The surface this nanobody covers combines an N-terminal loop, short helical stretches and parts of neighbouring strands. It belongs to a protein encoded on chromosome L of Candida glabrata (Nakaseomyces) strain CBS138.

Target sequence: MEYKDLLRVSDFIGSTLFIEIDDDRSLQGILVAVDCQMNLLLDHVHEHTKSIGSRTLGLVSVPQYTIKNIKISQAKFNALVDFKKELQRNIV

Starting nanobody: QVQLVEYGGGSVQAGGYLRLSCVASGSGFRIETAGWYRQAPGKERELVASIMFQGLTGYADSVKGRFTISRDNAKNTVYLQMNSLKPEDTAVYYCAALGRGDPDTLYWGQGTQVTVSS

Modelled complex:
């Protein structure tokens, strides 16, 4: 079964995400919760607006339909994949 | 009843391109994570690309830079753009998906043949 190579969004809880809302605005924050509609709850959120700059927002709920793109570092992504694979092997 | 249906397979010359799509249907089924797998004759099925959101993607090293996975949530559809195709890309390509709110049930499509001739 190949599903150990597929992550769920909840596997990223505790990770820093970089979220693009539109061409001008982006958010950076720590994922703390996901609902079944894939709406995200982020904490320690910083918003960057190209025309204005950055501001701190704290805890932000991000509706899925507003998300243009989500990024995470390749190193963090790979670490999560590896961690999930090791958990699946060690849980019988 | 969940169904995943792949489209867009076929035969092309090396250096060519194809675009695969995977349409998910079923009452209340919405894709959380999807992946494209491929299986060449005599080989094990391998994950080629995966996606949860645009930009939250993973690729096998053998296709990185050439293949792009994307999704359209309104259509409950996942795409694989395959560029600079090589004969070694010849395989049956399968769509697989995890649904929102589901346990760890992985749903599979029937597969679509991609053939790249030199």
């Amino acid at each position: 079964m190949e599903y150990k190579d597929l992550l769920r969004v909840s596997d990223f809880i505790g990770s820093t995400l970089f979220i693009e809302i539109d061409d001008d605005r982006s958010l950076q924050g720590i994922l703390v919760a996901v609902d079944c509609q894939m709406n995200l709850l982020l904490d320690h959120v910083h918003e960057h607006t190209k025309s204005i700059g950055s501001r701190t927002l704290g805890l932000v709920s991000v509706p899925q339909y507003t998300i243009k793109n989500i990024k995470i570092s390749q190193a963090k992504f790979n670490a999560l994949v590896d961690f999930k694979k090791e958990l699946q092997r060690n849980i019988v | 009843q969940v169904q995943l249906v792949e489209y867009g397979g076929g035969s092309v010359q090396a250096g060519g391109y194809l675009r695969l799509s995977c349409v998910a249907s079923g009452s209340g089924f919405r894709i959380e994570t999807a992946g494209w797998y491929r299986q060449a004759p005599g080989k094990e099925r391998e994950l080629v690309a995966s996606i949860m959101f645009q930009g939250l993607t993973g690729y096998a090293d053998s296709v990185k830079g050439r293949f792009t996975i994307s999704r359209d949530n309104a259509k409950n559809t996942v795409y694989l753009q395959m560029n600079s195709l090589k004969p070694e890309d010849t395989a049956v390509y399968y769509c697989a998906a995890l649904g929102r709110g589901d346990p760890d049930t992985l749903y599979w499509g029937q597969g679509t043949q991609v053939t790249v001739s030199s």

Every structure and binding verdict here comes from computation, with nothing measured. Swaps are always in the nanobody, the residues they touch are the target's, and the baseline is the best design so far.

Glu32 forms a salt bridge with target Arg8, while Leu56 rests against Phe12 and Ile70. How does a mutant with glutamate 32 to leucine and leucine 56 to glutamine compare with the baseline?

Result: Its predicted binding falls far short, and no reliable pose emerges. Removing a charge pair and putting a polar group against hydrophobic residues could both hurt.

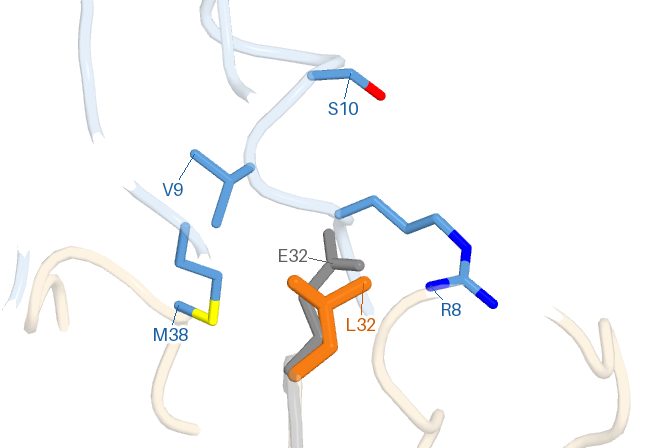
Glutamate 32 to leucine, overlaid on the earlier pose near Arg8 and Met38, with the old side chain gray, the new orange and target residues blue. Each close-up shows one of several predicted models, with close polar atoms joined by dashes; the text counts only contacts that most of the models share.

Gln54 makes a backbone hydrogen bond with target Ile70, Asp104 pairs with Arg8, and Leu106 touches Tyr3. Swapping glutamine 54 to methionine, aspartate 104 to asparagine and leucine 106 to isoleucine improves predicted binding: agree or disagree?

Result: Disagree; it is predicted to bind worse. Met54 contacts Ile67 and Ile70, and Ile106 adds Glu2, but Asn104 loses the salt bridge, which may outweigh those gains.

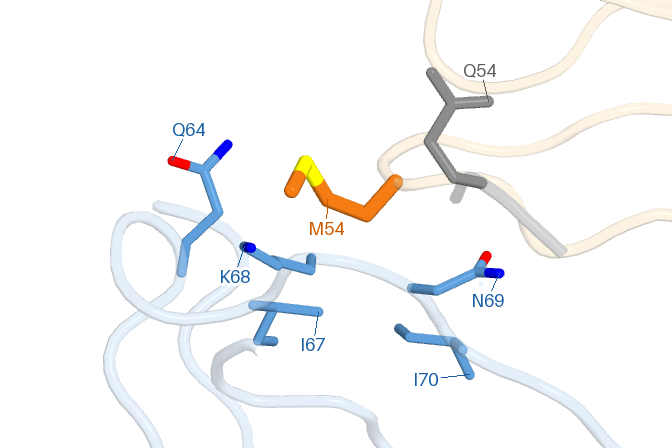
Glutamine 54 to methionine beside target Ile67 and Ile70.

Thr33 lies against target Leu6 and Leu7, and Gly55's backbone hydrogen-bonds to Asn69. What happens with threonine 33 to serine and glycine 55 to threonine?

Result: Predicted binding decreases. Ser33 still hydrogen-bonds to Leu7 but stops packing against it, while Thr55 touches Asn69 without the hydrogen bond. Either loss might matter.

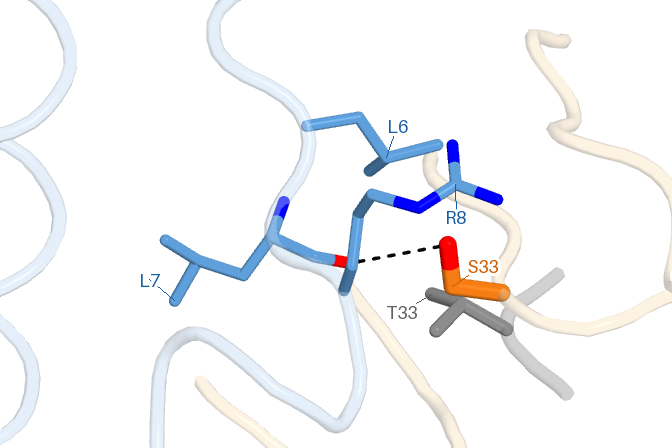
Threonine 33 to serine beside target Leu6 and Leu7.

Met52 nestles among target Leu7, Arg8, Val9 and Phe12, Gln54 bonds to Ile70, and Arg100 touches Gln37 and Met38. Is swapping methionine 52 to phenylalanine, glutamine 54 to asparagine and arginine 100 to tyrosine neutral?

Result: No, it is predicted to be detrimental. No dependable pose explains why, though a rigid ring may fit poorly where flexible methionine sits.

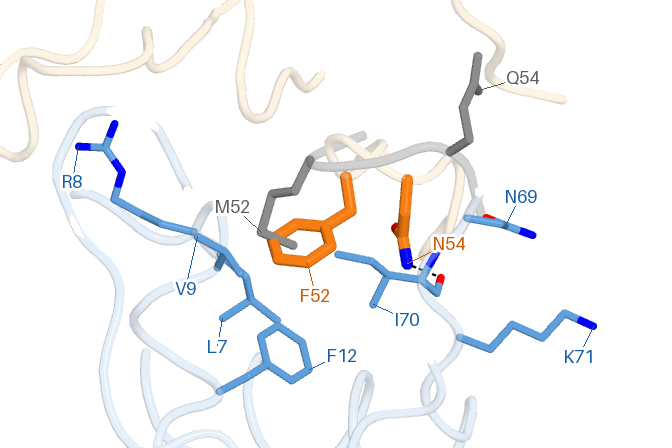
Methionine 52 to phenylalanine and glutamine 54 to asparagine near target Phe12 and Ile70.

Asp102 hydrogen-bonds to target Arg8 through its backbone. Does the aspartate 102 to glutamate mutant bind less well?

Result: No, about as well in the model, and the baseline stays. Glu102 keeps the bond, which probably depends little on the side chain.

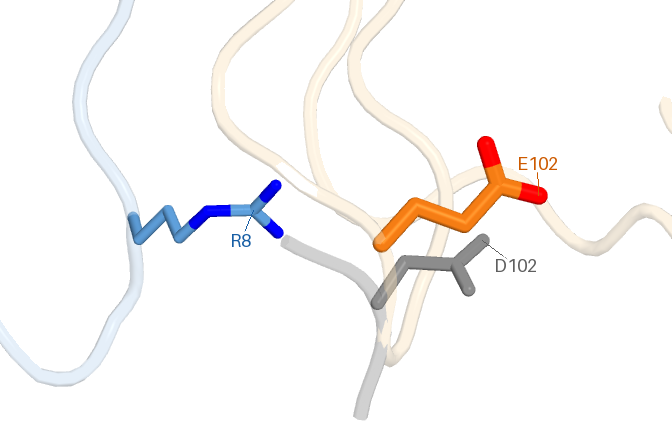
Aspartate 102 to glutamate beside target Arg8.

Glu32 and Asp102 both engage target Arg8, and Leu56 covers Phe12 and Ile70. Would you agree that glutamate 32 to lysine, leucine 56 to phenylalanine and aspartate 102 to serine make a better binder?

Result: Disagree; predicted binding is far worse, with no convincing pose. Lysine may repel Arg8, and phenylalanine may crowd its neighbours.

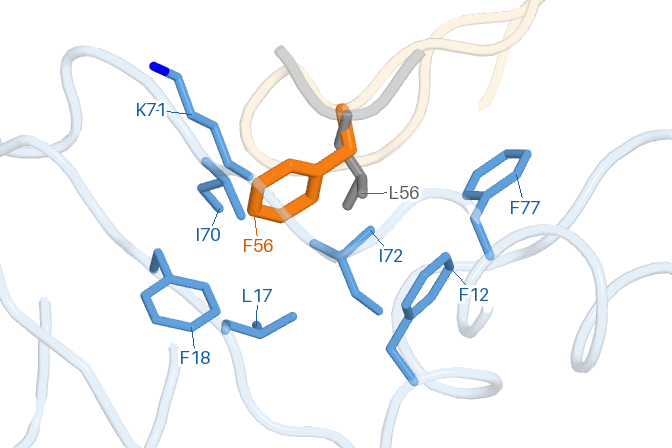
Leucine 56 to phenylalanine, overlaid on the earlier pose near target Phe12 and Ile70.

Gly35 only grazes target Leu6. What does glycine 35 to phenylalanine do to binding?

Result: Predicted binding drops sharply, and the nanobody cannot be placed reliably. There is probably no room for a ring here.

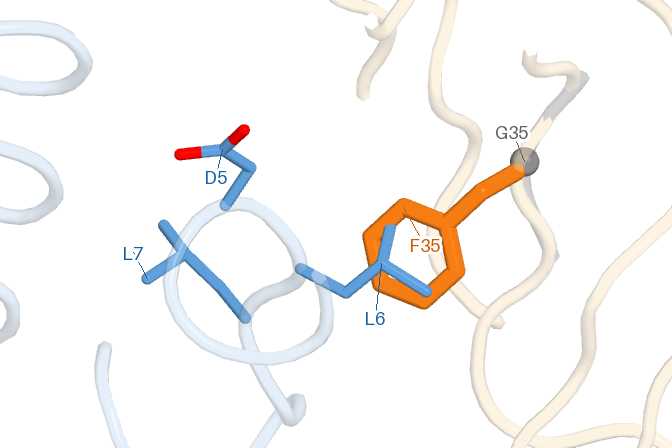
Glycine 35 to phenylalanine, overlaid on the earlier pose near target Leu6.

Met52 and Leu56 share target Phe12, while Asp104 pairs with Arg8. Are methionine 52 to leucine, leucine 56 to glutamine and aspartate 104 to tyrosine neutral together?

Result: No, the prediction is much worse and the pose uncertain. Hydrophobic packing and charge pairing may both suffer.

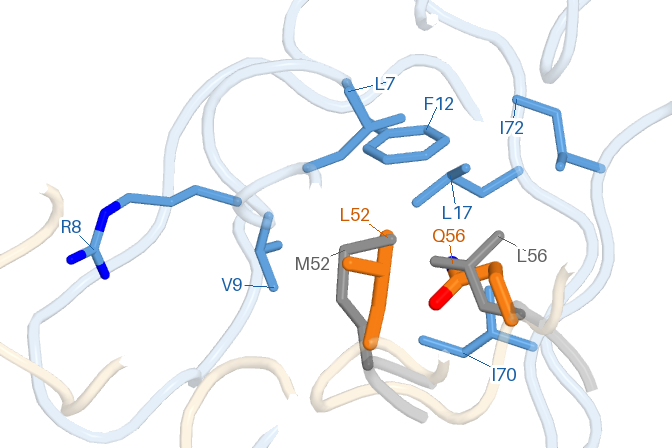
Methionine 52 to leucine and leucine 56 to glutamine, overlaid on the earlier pose around target Phe12.

Gln54 and Asp102 make backbone bonds to target Ile70 and Arg8 respectively, and Leu98 touches Leu6 and Arg8. Do glutamine 54 to phenylalanine, leucine 98 to lysine and aspartate 102 to glutamate weaken binding?

Result: No, predicted binding improves, and all three enter the baseline. Phe54 settles among Val9, Met38, Leu40, Gln64, Ile67 and Ile70. Lys98 adds a salt bridge to Asp5 and a hydrogen bond to Leu6's backbone, despite approaching positive Lys84. Glu102 changes little alone, so the gain likely comes from one or both of the others.

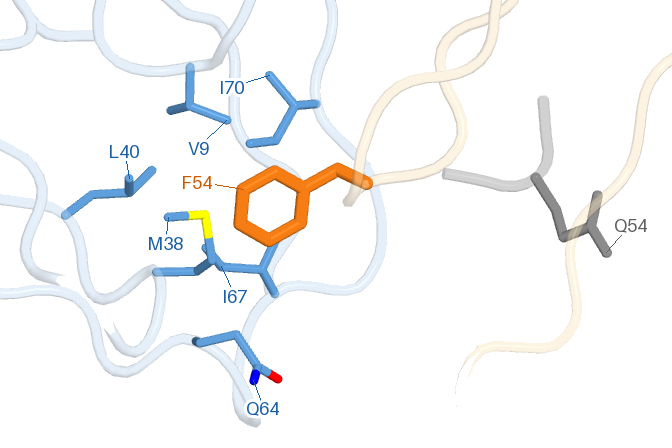
Glutamine 54 to phenylalanine near target Val9, Met38 and Ile70, with the old binder overlaid on the new pose.

Leu56 now contacts target Phe12, Ile72 and Phe77, and Gly35 has no side chain to offer. How does a mutant with glycine 35 to asparagine and leucine 56 to phenylalanine compare?

Result: It falls far below the baseline in predicted binding and lacks a trustworthy pose. Extra bulk at either site could be responsible.

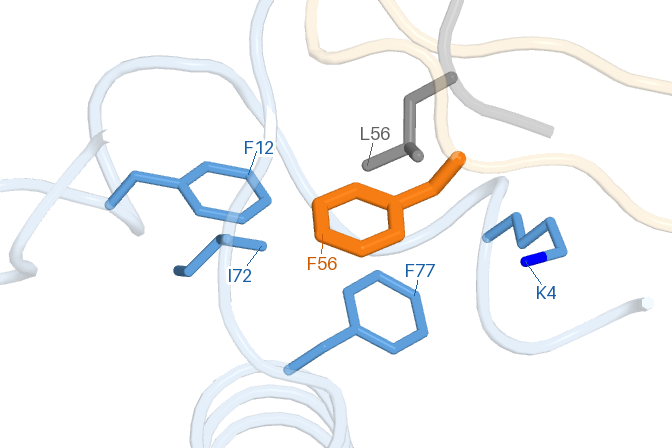
Leucine 56 to phenylalanine near target Phe12, Ile72 and Phe77.

Phe53 leans on target Met38 and Gln64. Swapping phenylalanine 53 to leucine improves predicted binding: agree or disagree?

Result: Agree, it is predicted to bind better and becomes the baseline. Leu53 keeps only Met38, but nanobody Phe54 gains a backbone bond with Ile70, and Leu56 regains contact there. The smaller residue may let the loop settle.

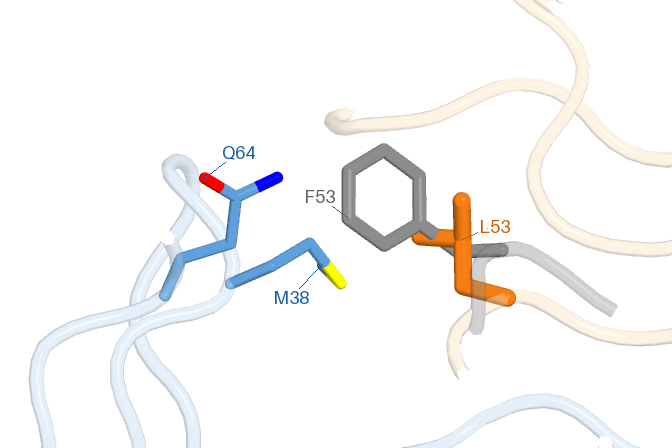
Phenylalanine 53 to leucine beside target Met38 and Gln64.

Asp104 now pairs with target Lys84, close to Asp5, and Leu106 touches Leu6. What follows from aspartate 104 to phenylalanine and leucine 106 to phenylalanine?

Result: Modelled binding decreases steeply, leaving no credible pose. Losing the charge and adding two rings are both plausible causes.

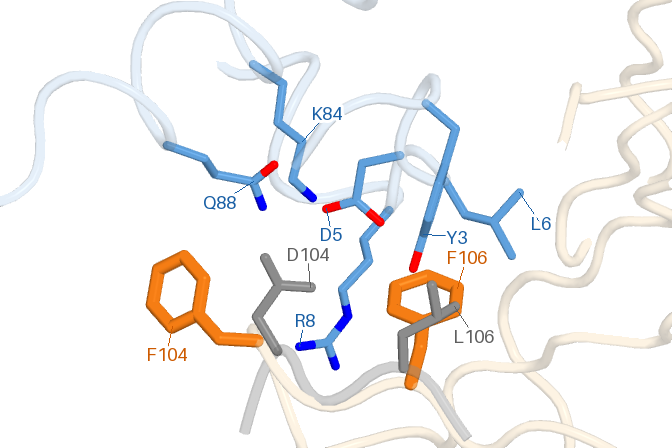
Aspartate 104 and leucine 106 to phenylalanine, overlaid on the earlier pose near target Leu6 and Lys84.

Phe54 packs around target Ile70 and bonds to its backbone, while Gly55 and Gly101 just brush Asn69 and Arg8 respectively. Is swapping phenylalanine 54 to tryptophan, glycine 55 to proline and glycine 101 to phenylalanine neutral?

Result: No, it is predicted to be highly detrimental. Trp54 reaches Leu17 and Leu31 but loses the backbone bond, Pro55 meets Asn69, and Phe101 meets Cys36. The larger ring or stiff proline may distort the loop.

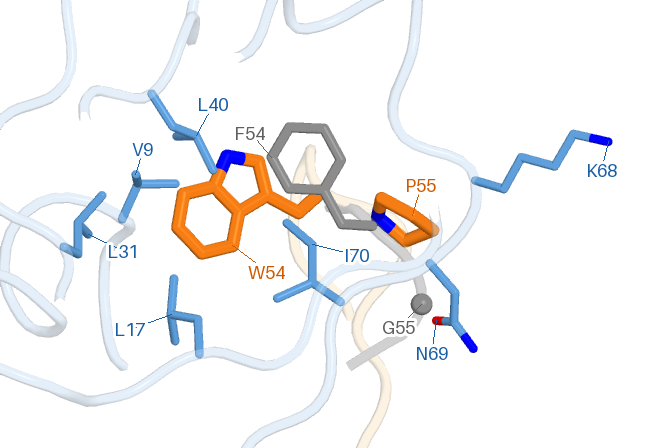
Phenylalanine 54 to tryptophan and glycine 55 to proline near target Leu17, Leu31 and Asn69.

Leu56 sits on target Phe12 and Ile70, and Arg100 now hardly reaches Gln64. Does a mutant with leucine 56 to valine and arginine 100 to valine bind less well?

Result: No, it is predicted to bind better, and both swaps carry forward. Val56 keeps both partners and adds Phe77, while Val100 contacts Met38. Compact hydrophobic groups seem to suit these patches, though neither swap is tested alone.

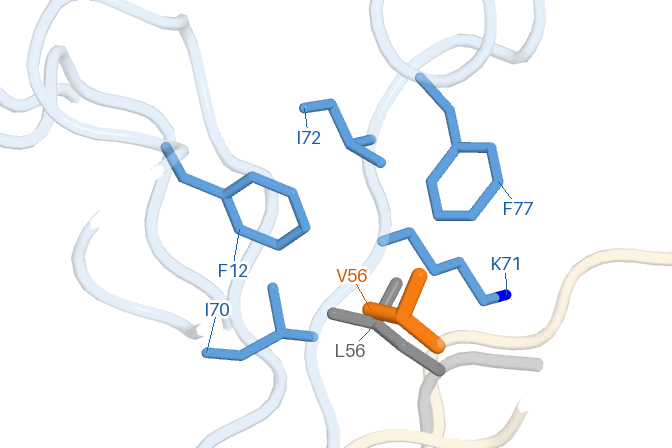
Leucine 56 to valine among target Phe12, Ile70 and Phe77.

Met52 still contacts target Leu7, Arg8, Val9 and Phe12, and Pro103 skims Arg8. How do methionine 52 to phenylalanine and proline 103 to serine fare against the baseline?

Result: Predicted affinity falls far short. Ser103 gains a backbone bond to Arg8, but Phe52 trades Val9 for Phe77, and nanobody Val56 loses Phe12. The ring may disrupt the packing around it.

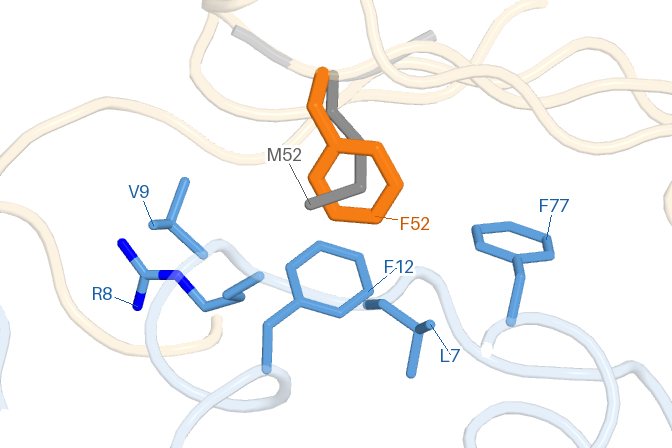
Methionine 52 to phenylalanine near target Val9, Phe12 and Phe77.

Arg30 grazes target Gln64, Gly99's backbone bonds to Arg8, and Pro103 lightly touches that arginine. Would you agree that arginine 30 to isoleucine, glycine 99 to glutamine and proline 103 to serine improve binding?

Result: Disagree; computed binding is worse. Ile30 finds no lasting partner, while Gln99 and Ser103 make backbone bonds to Arg8. Nanobody Glu102 loses its own such bond and Lys98 stops packing against Leu6, suggesting a costly loop rearrangement.

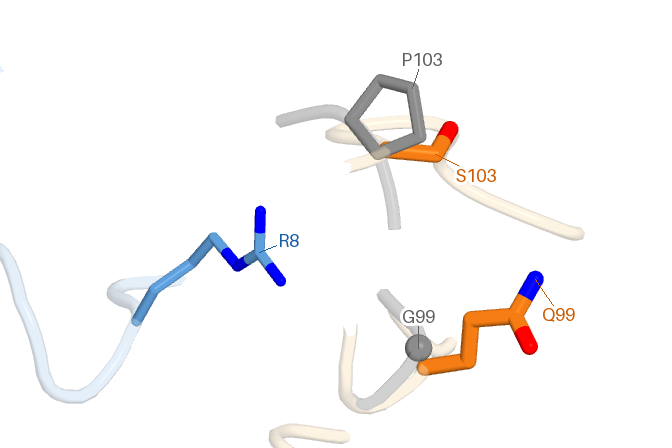
Glycine 99 to glutamine and proline 103 to serine around target Arg8.

Arg30 scarcely meets target Gln64, and Gly101 just skirts Arg8 and Cys36. What happens with arginine 30 to lysine and glycine 101 to aspartate?

Result: Predicted binding stays about level, so the baseline stands. Lys30 remains marginal and Asp101 rests on Cys36. Both positions are probably peripheral.

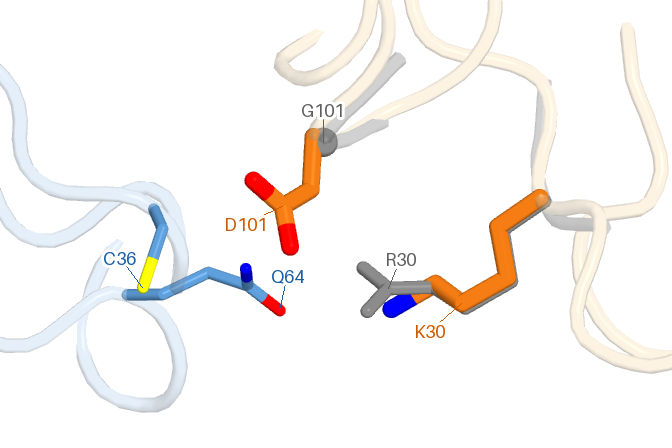
Arginine 30 to lysine and glycine 101 to aspartate near target Gln64 and Cys36.

Phe54 contacts target Val9, Met38, Gln64, Ile67, Asn69 and Ile70. Does the phenylalanine 54 to threonine mutant bind less well?

Result: Yes, far less well in the prediction. Thr54 touches only Ile70 and loses the backbone bond. Threonine is probably too small to fill this largely hydrophobic site.

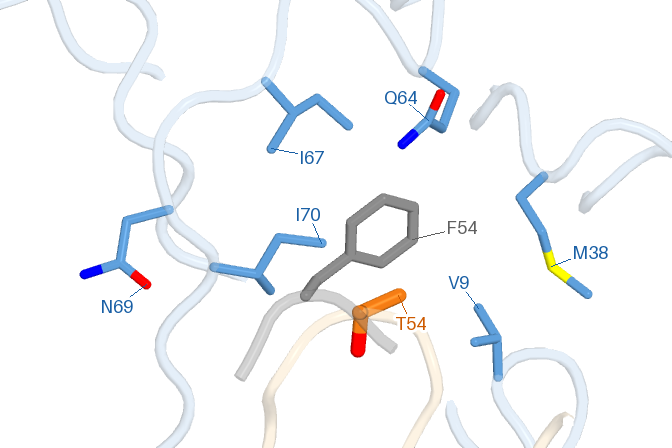
Phenylalanine 54 to threonine near target Val9, Met38 and Ile70.

The best design carries Leu53, Phe54, Val56, Lys98, Val100 and Glu102. It has a confidently modelled interface and is predicted to bind far better than the starting nanobody.

Final sequence: QVQLVEYGGGSVQAGGYLRLSCVASGSGFRIETAGWYRQAPGKERELVASIMLFGVTGYADSVKGRFTISRDNAKNTVYLQMNSLKPEDTAVYYCAAKGVGEPDTLYWGQGTQVTVSS

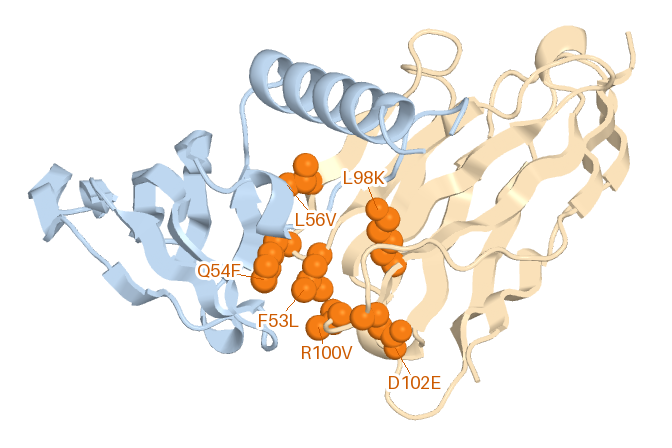
The final complex, with the target pale blue, the nanobody pale orange and the changed side chains as orange spheres.

Against this target, the predictions favor well-sized hydrophobic side chains in the nanobody's second binding loop. Single swaps support Phe54, against target Val9, Ile67 and Ile70, and Leu53, on target Met38. Combined swaps point less directly to flexible Met52 and compact Val56 around target Phe12, and to Val100 on target Met38.

They also favor designs with complementary charges: nanobody Glu32 for target Arg8, Lys98 for Asp5, and Asp104 near Lys84 and Arg8, although none is tested alone. Position 102 accepts either acidic residue.

The predictions argue against bulk at nanobody position 35 and a small side chain at 54. More tentatively, they discourage phenylalanine at 52 or 56, glutamine at 56, tryptophan at 54 paired with proline at 55, and losing the negative charge at 32 or 104.